# Tuning a nanobody against a DUF1828 domain from Anaerobutyricum hallii

Target, a DUF1828 domain-containing protein (possibly just one domain of it): MRLEGETVLFTDDGYTLNPLYMTGLQLAPAQKKALDSILRQYGVTLNGNALETKSSIETFAQRKHLFLQAIMRVDAFLSDVCLMT

Starting binder, a 113-residue nanobody: QVQLQESGGGLVQPGGSLRLSCAASGTIPSSDELGWYRQAPGKERELVASIIGIRGKAYAESVEGRFTISRDNVKNTLYLQMNSLKPEDTAMYYCRDVDRNSWGQGTQVTVSS

Folding the sequences together gives this model.
């Protein structure tokens, strides 16, 4: 029997971070730490290169909003990294 | 007004695969949230998968790892690749443009030995 509050997985299929890894660039330790801090702020985890977060049905709209914001914050971080290297 | 039409449903054995398509009659903005929903007899319509924004996707836990949503902006078509199908996947599947609250008419998927 299905219970209320079924879990939903949000993912970007790795598309946010893939451009970095496709160029062969490596993040410096401080940059990795900064990325981890951003992800933690939004409750987002990595599965390989994919950004992921889970939600209940009840929290779907809030987690969607936060997940999309996390993607934008990571995009901004990557832009800064490219300018610094 | 954009109209949505699903296709690709049918009868399949457990463990089989199907690919659903949802054709749009006109251009759908690339930023629109598009999704697949399903309704089994006696149950409420539920989210299966959706594309949110330009890059995000959402999957119900029950289909994670088995189903893949994708879109082709050139063909104005939304897809659902369904692998490792189970009898509990039996339902009418609907395509939706969430931003316009537009629904297709549905395509039946039946998974039975």

The site combined a strand running through target Val8, Leu9, Phe10 and Thr11 with a helical surface carrying Phe60, Lys64, Phe67, Leu68 and Ile71. Just past the strand lay the acidic loop residues Asp12 and Asp13, then Tyr15 and Thr16. The nanobody approached mainly with CDR2 and the adjoining framework, pairing its backbone with the target's at Thr7, Leu9 and Thr11, while its Glu33 in CDR1 formed a salt bridge with target Lys64.

All structures and binding outcomes here were computed, and none was measured in an experiment. Each step applied one or more swaps to the template, meaning the best design up to that point. Residues are numbered sequentially along each chain, rather than by an antibody scheme.

## Step 1: K57N

K57N, in CDR2, was predicted to impair binding severely. Binder Lys57 had shared a backbone hydrogen bond with target Thr11, while its side chain lay against Asp13 and formed a salt bridge with it. The variant could not be placed reliably on the target. Asparagine is short and neutral, so losing the charge pair was a likely cause. The starting design remained the template.

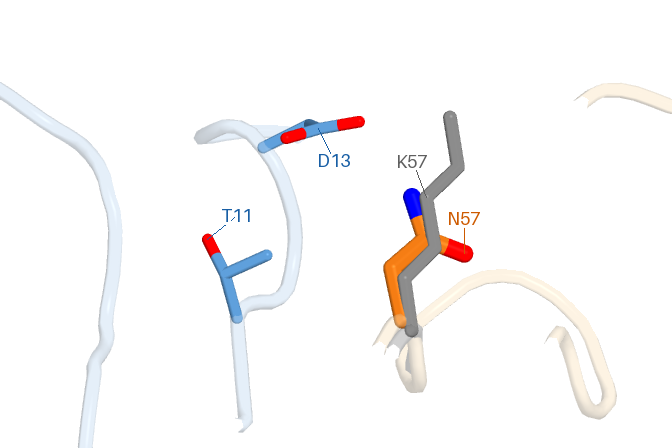
K57N overlaid on the earlier pose near Thr11 and Asp13, with the old side chain gray, the new one orange and target residues blue. In every panel, a dashed line is a polar contact in that particular model; the text counts only contacts that most of the models share.

## Step 2: R55P

R55P, also in CDR2, was predicted to improve binding. Binder Arg55 had rested on target Tyr15, hydrogen-bonded to Thr16 and paired with Asp75. Proline gave up both polar links and sat against Asp12, Tyr15 and Ile71.

Exposed salt bridges compete with water, and holding a long arginine still costs entropy. A compact ring that stiffened the loop and met nonpolar surface may have been the better bargain. Pro55 entered the template.

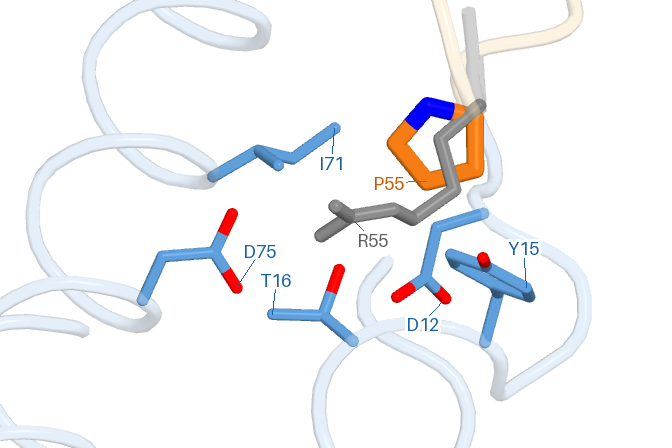
R55P with target Asp12, Tyr15, Thr16, Ile71 and Asp75.

## Step 3: I52V

Predicted binding fell sharply with I52V. Binder Ile52, in CDR2, had nestled against target Phe10, Leu68 and Lys64, whose long carbon stem can serve as hydrophobic surface. With valine, no dependable complex emerged. The two side chains differ by only one carbon, which suggested that the full reach of isoleucine was needed to fill this space. Ile52 stayed.

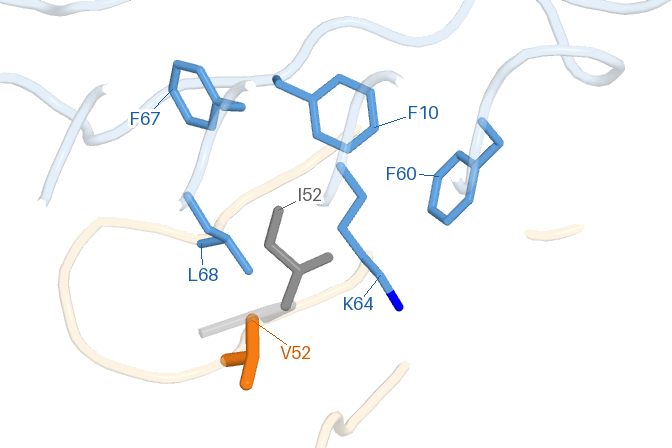
I52V overlaid on the earlier pose among target Phe10, Phe60, Lys64, Phe67 and Leu68.

## Step 4: E33T + G56R + K57S + Y59F

Together, E33T + G56R + K57S + Y59F were predicted to impair binding greatly, and the binder's position became uncertain. The set removed the charges behind two salt bridges, binder Glu33 to target Lys64 and binder Lys57 to target Asp13. It also put a charged arginine where Gly56 had only grazed target Thr11, Phe67, Leu68 and Ile71, and took the hydroxyl off binder Tyr59, which lay on Thr11.

Losing Lys57 might have been enough, given step 1, but the four effects could not be separated. None of the swaps was kept.

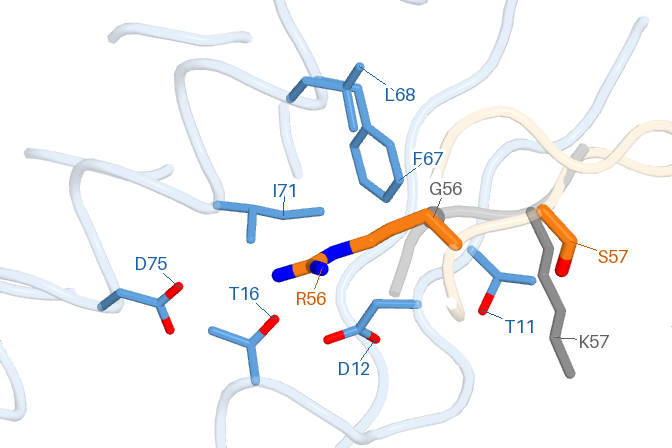
G56R and K57S with target Thr11, Asp12, Thr16, Phe67, Leu68, Ile71 and Asp75.

## Step 5: I54Y

The swap I54Y was predicted to improve binding. Isoleucine at this CDR2 position had made no lasting contact, whereas the tyrosine settled against target Tyr15. Its longer, flat side chain probably let it cover an aromatic surface that isoleucine had missed. Tyr54 joined Pro55 in the template.

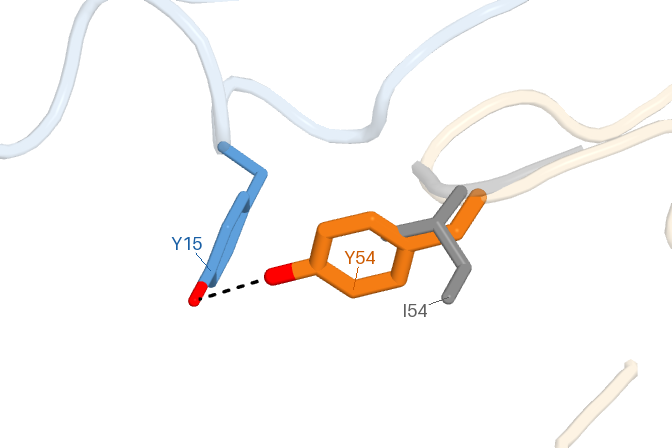
I54Y beside target Tyr15.

## Step 6: N101D

N101D left predicted binding essentially unchanged. Position 101 lay in the binder's CDR3, and neither asparagine nor aspartate engaged the target steadily, so the added charge had no obvious partner to attract or repel. The template kept Asn101.

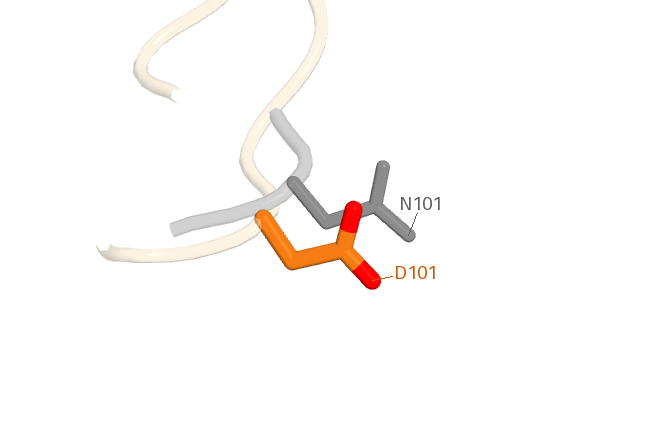
N101D, with no target residue near enough to be drawn.

## Step 7: Y54I + P55R + G56W + K57N

A large loss of binding was predicted for Y54I + P55R + G56W + K57N. These four consecutive CDR2 swaps yielded no trustworthy pose. Two undid the earlier gains, removing binder Tyr54 from target Tyr15 and binder Pro55 from Tyr15 and Ile71. K57N had already been damaging alone.

Tryptophan might also have crowded the space by target Phe67 and Ile71, but with so many other liabilities the step said little about it. The template was unchanged.

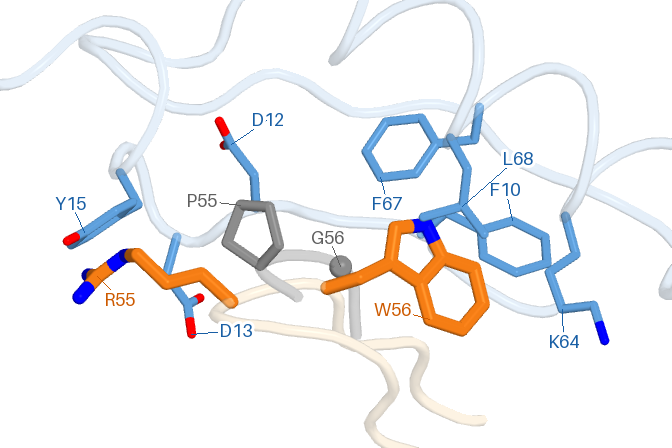
G56W and P55R overlaid on the earlier pose near target Phe10, Asp12, Asp13, Tyr15, Lys64, Phe67 and Leu68.

## Step 8: E33Q + Y54L + G56N + K57V

The combination E33Q + Y54L + G56N + K57V was also predicted to impair binding heavily, with no settled arrangement of the two proteins. Glutamine kept the shape of binder Glu33 without the charge that paired with target Lys64, and valine could not replace the salt bridge to target Asp13. Leucine removed the ring lying on target Tyr15, while asparagine brought a polar group toward Phe67 and Ile71. Any of these could have contributed, and all were dropped.

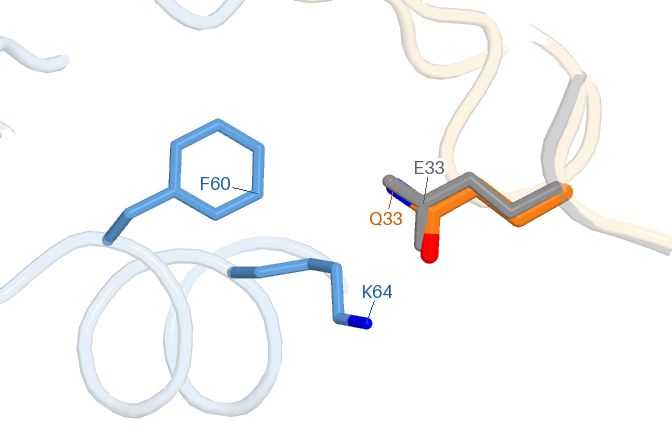
E33Q overlaid on the earlier pose near target Phe60 and Lys64.

## Step 9: A58I

With A58I, the prediction was for much weaker binding. The methyl group of binder Ala58, in CDR2, had fitted against target Phe10 and Phe60, and the isoleucine variant had no reliable pose. A hydrophobic side chain suited those neighbors chemically, so size was the likelier problem. Too much bulk here could have pried apart the backbone pairing at binder positions 57 and 59. Ala58 was retained.

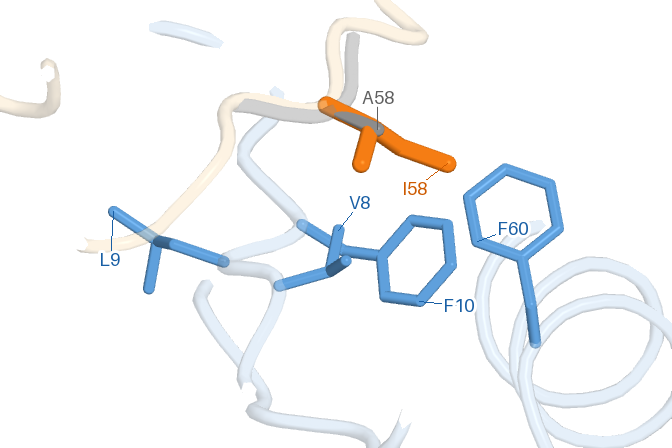
A58I overlaid on the earlier pose among target Val8, Leu9, Phe10 and Phe60.

## Step 10: G56Q

G56Q was predicted to impair binding drastically. Binder Gly56 had made only glancing contact with target Thr11, Phe67 and Ile71, and glutamine left the binding mode unresolved. One plausible reading was that its amide would have to shed water in a largely nonpolar recess without finding good hydrogen-bond partners. The swap was discarded.

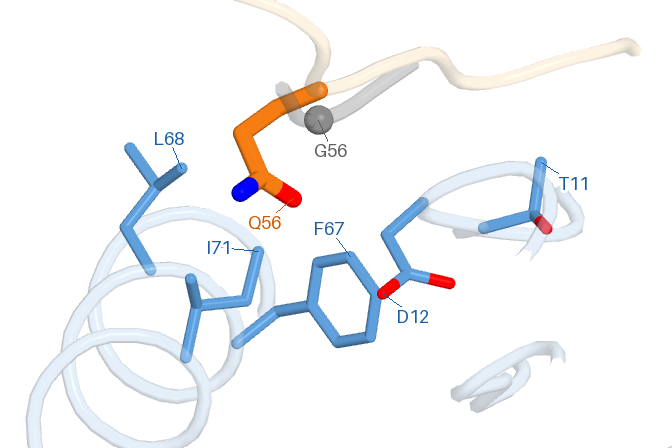
G56Q overlaid on the earlier pose near target Thr11, Asp12, Phe67, Leu68 and Ile71.

## Step 11: I28K + G56M + Y59F + N101D

As a group, I28K + G56M + Y59F + N101D were predicted to improve binding. Where glycine had hardly reached the target, binder Met56 lay against Lys64, Phe67, Leu68 and Ile71. Binder Phe59 preserved both the backbone hydrogen bond to target Leu9 and the contact with Thr11. Positions 28, in CDR1, and 101 had no steady contacts before or after. Elsewhere, binder Leu47 lost touch with target Phe60, and binder Ile52 with Leu68.

Methionine is about as long and flexible as glutamine but nonpolar, which could explain why it fitted this recess. It was the likeliest source of the gain, although it was never tested alone. All four swaps passed into the template.

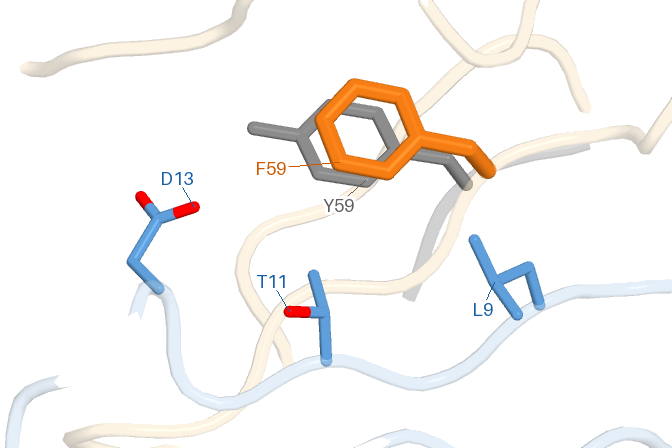
Y59F with target Leu9, Thr11 and Asp13.

## Step 12: Y54R

Y54R was predicted to impair binding. Binder Tyr54 had leaned on target Tyr15, but arginine found no stable partner, and a contact gained between binder Pro55 and target Asp12 did not make up for it. Although arginine can stack on aromatic rings, both it and the original isoleucine missed Tyr15, pointing to a preference for a ring here. Tyr54 remained.

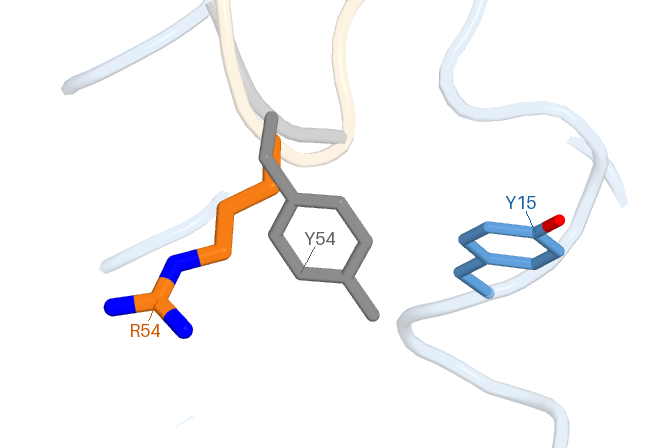
Y54R beside target Tyr15.

## Step 13: K28I + Y54G + P55R + F59Y

Weaker binding was predicted for K28I + Y54G + P55R + F59Y. Binder Gly54 only brushed target Tyr15. Arg55 restored its links to target Thr16 and Asp75, at the expense of proline's contacts with Tyr15 and Ile71. Position 28 stayed clear of the target, and Tyr59 behaved like Phe59. Binder Leu47 also shifted from target Val8 to Phe60, and binder Glu61 lost a salt bridge with target Lys54.

Uncovering Tyr15 seemed the best explanation, in line with steps 2, 5 and 12, though this set isolated nothing. The template stood.

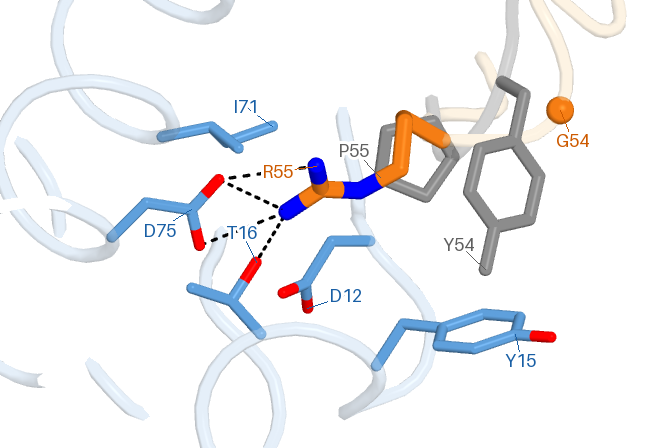
P55R and Y54G with target Asp12, Tyr15, Thr16, Ile71 and Asp75.

## Step 14: P55E

The single swap P55E was predicted to impair binding substantially. Glutamate still touched target Tyr15 and Ile71, so the local contacts did not explain the drop. Farther away, binder Met56 took over the contact with target Phe10 from Ile52, binder Glu61 lost its salt bridge to target Lys54, and binder Glu64 was no longer close to the like-charged target Glu52.

A negative charge near target Asp12 and Asp75, along with the loss of proline's rigidity, may have unsettled the fit. Pro55 was kept.

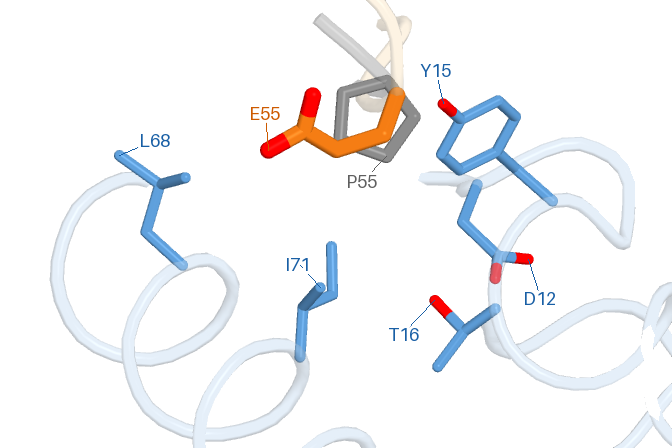
P55E with target Asp12, Tyr15, Thr16, Leu68 and Ile71.

## Step 15: A58V

A58V made no appreciable difference to predicted binding. Valine held alanine's contacts with target Phe10 and Phe60 and added Val8, but binder Leu47 lost its own contact with Val8, so the two changes may have cancelled. Set beside step 9, this suggested room for valine but not for the extra carbon of isoleucine. The template stayed with Ala58.

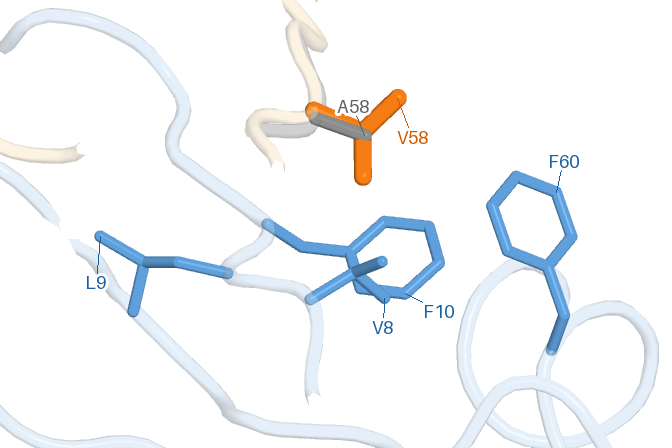
A58V among target Val8, Leu9, Phe10 and Phe60.

## Step 16: I52T + M56V + A58G + F59N

For I52T + M56V + A58G + F59N, the predicted loss of binding was severe, and no credible complex was obtained. Every swap trimmed a hydrophobic side chain that touched the target: Ile52 on Phe10 and Lys64, Met56 in the helical recess, Ala58 on Phe10 and Phe60, and Phe59 on Thr11. The set probably hollowed out the center of the interface, though shortening Ile52 alone had been very costly in step 3. Nothing was carried forward.

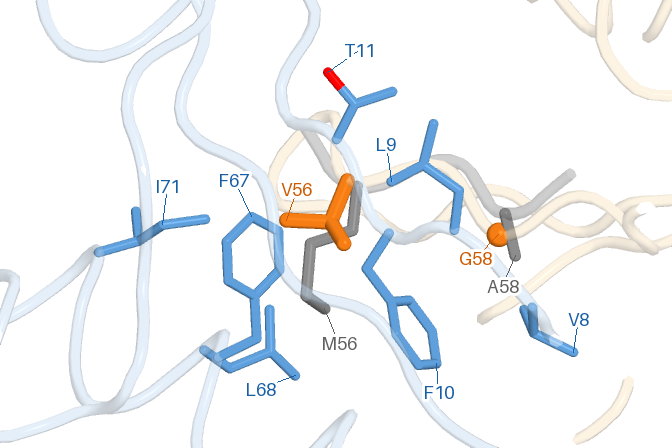
M56V and A58G with target Val8, Leu9, Phe10, Thr11, Phe67, Leu68 and Ile71.

## Step 17: K57R

K57R was predicted to impair binding. Arginine kept the backbone hydrogen bond with target Thr11 but neither lay against Asp13 nor formed the salt bridge. New contacts from binder Glu44, Glu46 and Pro55 to target Arg2, Glu4 and Asp12, respectively, did not compensate.

Arginine did less harm than asparagine had in step 1, albeit on a different template. Positive charge alone seemed insufficient, and lysine's length and compact tip probably mattered too. Lys57 stayed.

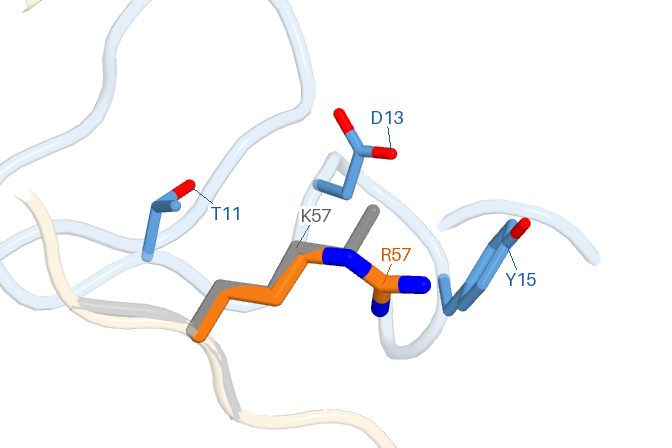
K57R with target Thr11, Asp13 and Tyr15.

## The best design and what the target favored

The best design came from step 11. It carried I28K + I54Y + R55P + G56M + Y59F + N101D and, with a confidently modelled interface, was predicted to bind far better than the starting nanobody.

Final sequence: QVQLQESGGGLVQPGGSLRLSCAASGTKPSSDELGWYRQAPGKERELVASIIGYPMKAFAESVEGRFTISRDNVKNTLYLQMNSLKPEDTAMYYCRDVDRDSWGQGTQVTVSS

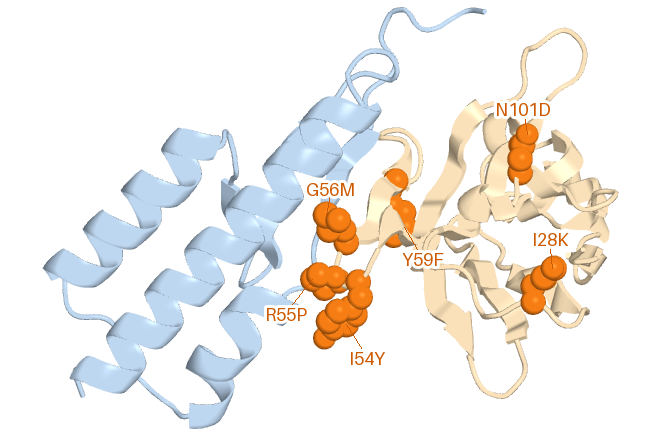
The whole final complex, with the target pale blue, the binder pale orange and side chains that differ from the start shown as orange spheres.

The predictions favored a binder that paired its backbone at positions 57, 59 and 61 with target Thr11, Leu9 and Thr7, and placed well-sized hydrophobic side chains alongside. That meant isoleucine at 52 against target Phe10 and Lys64, and alanine or valine at 58 against Phe10 and Phe60. Methionine at 56 covered target Phe67, Leu68 and Ile71, though its benefit was seen only in combination. An aromatic ring at 54 and proline at 55 suited target Tyr15, while either tyrosine or phenylalanine served at 59.

Among the binder's charged residues, the clearest preference was for Lys57 opposite target Asp13. Glu33, opposite target Lys64, looked worth keeping but was never changed alone, and positions 28 and 101 stayed out of the interface. The predictions argued against shortening Ile52, going larger than valine at 58, putting a polar side chain at 56 or an acid at 55, giving up the ring at 54, and replacing Lys57, even with arginine.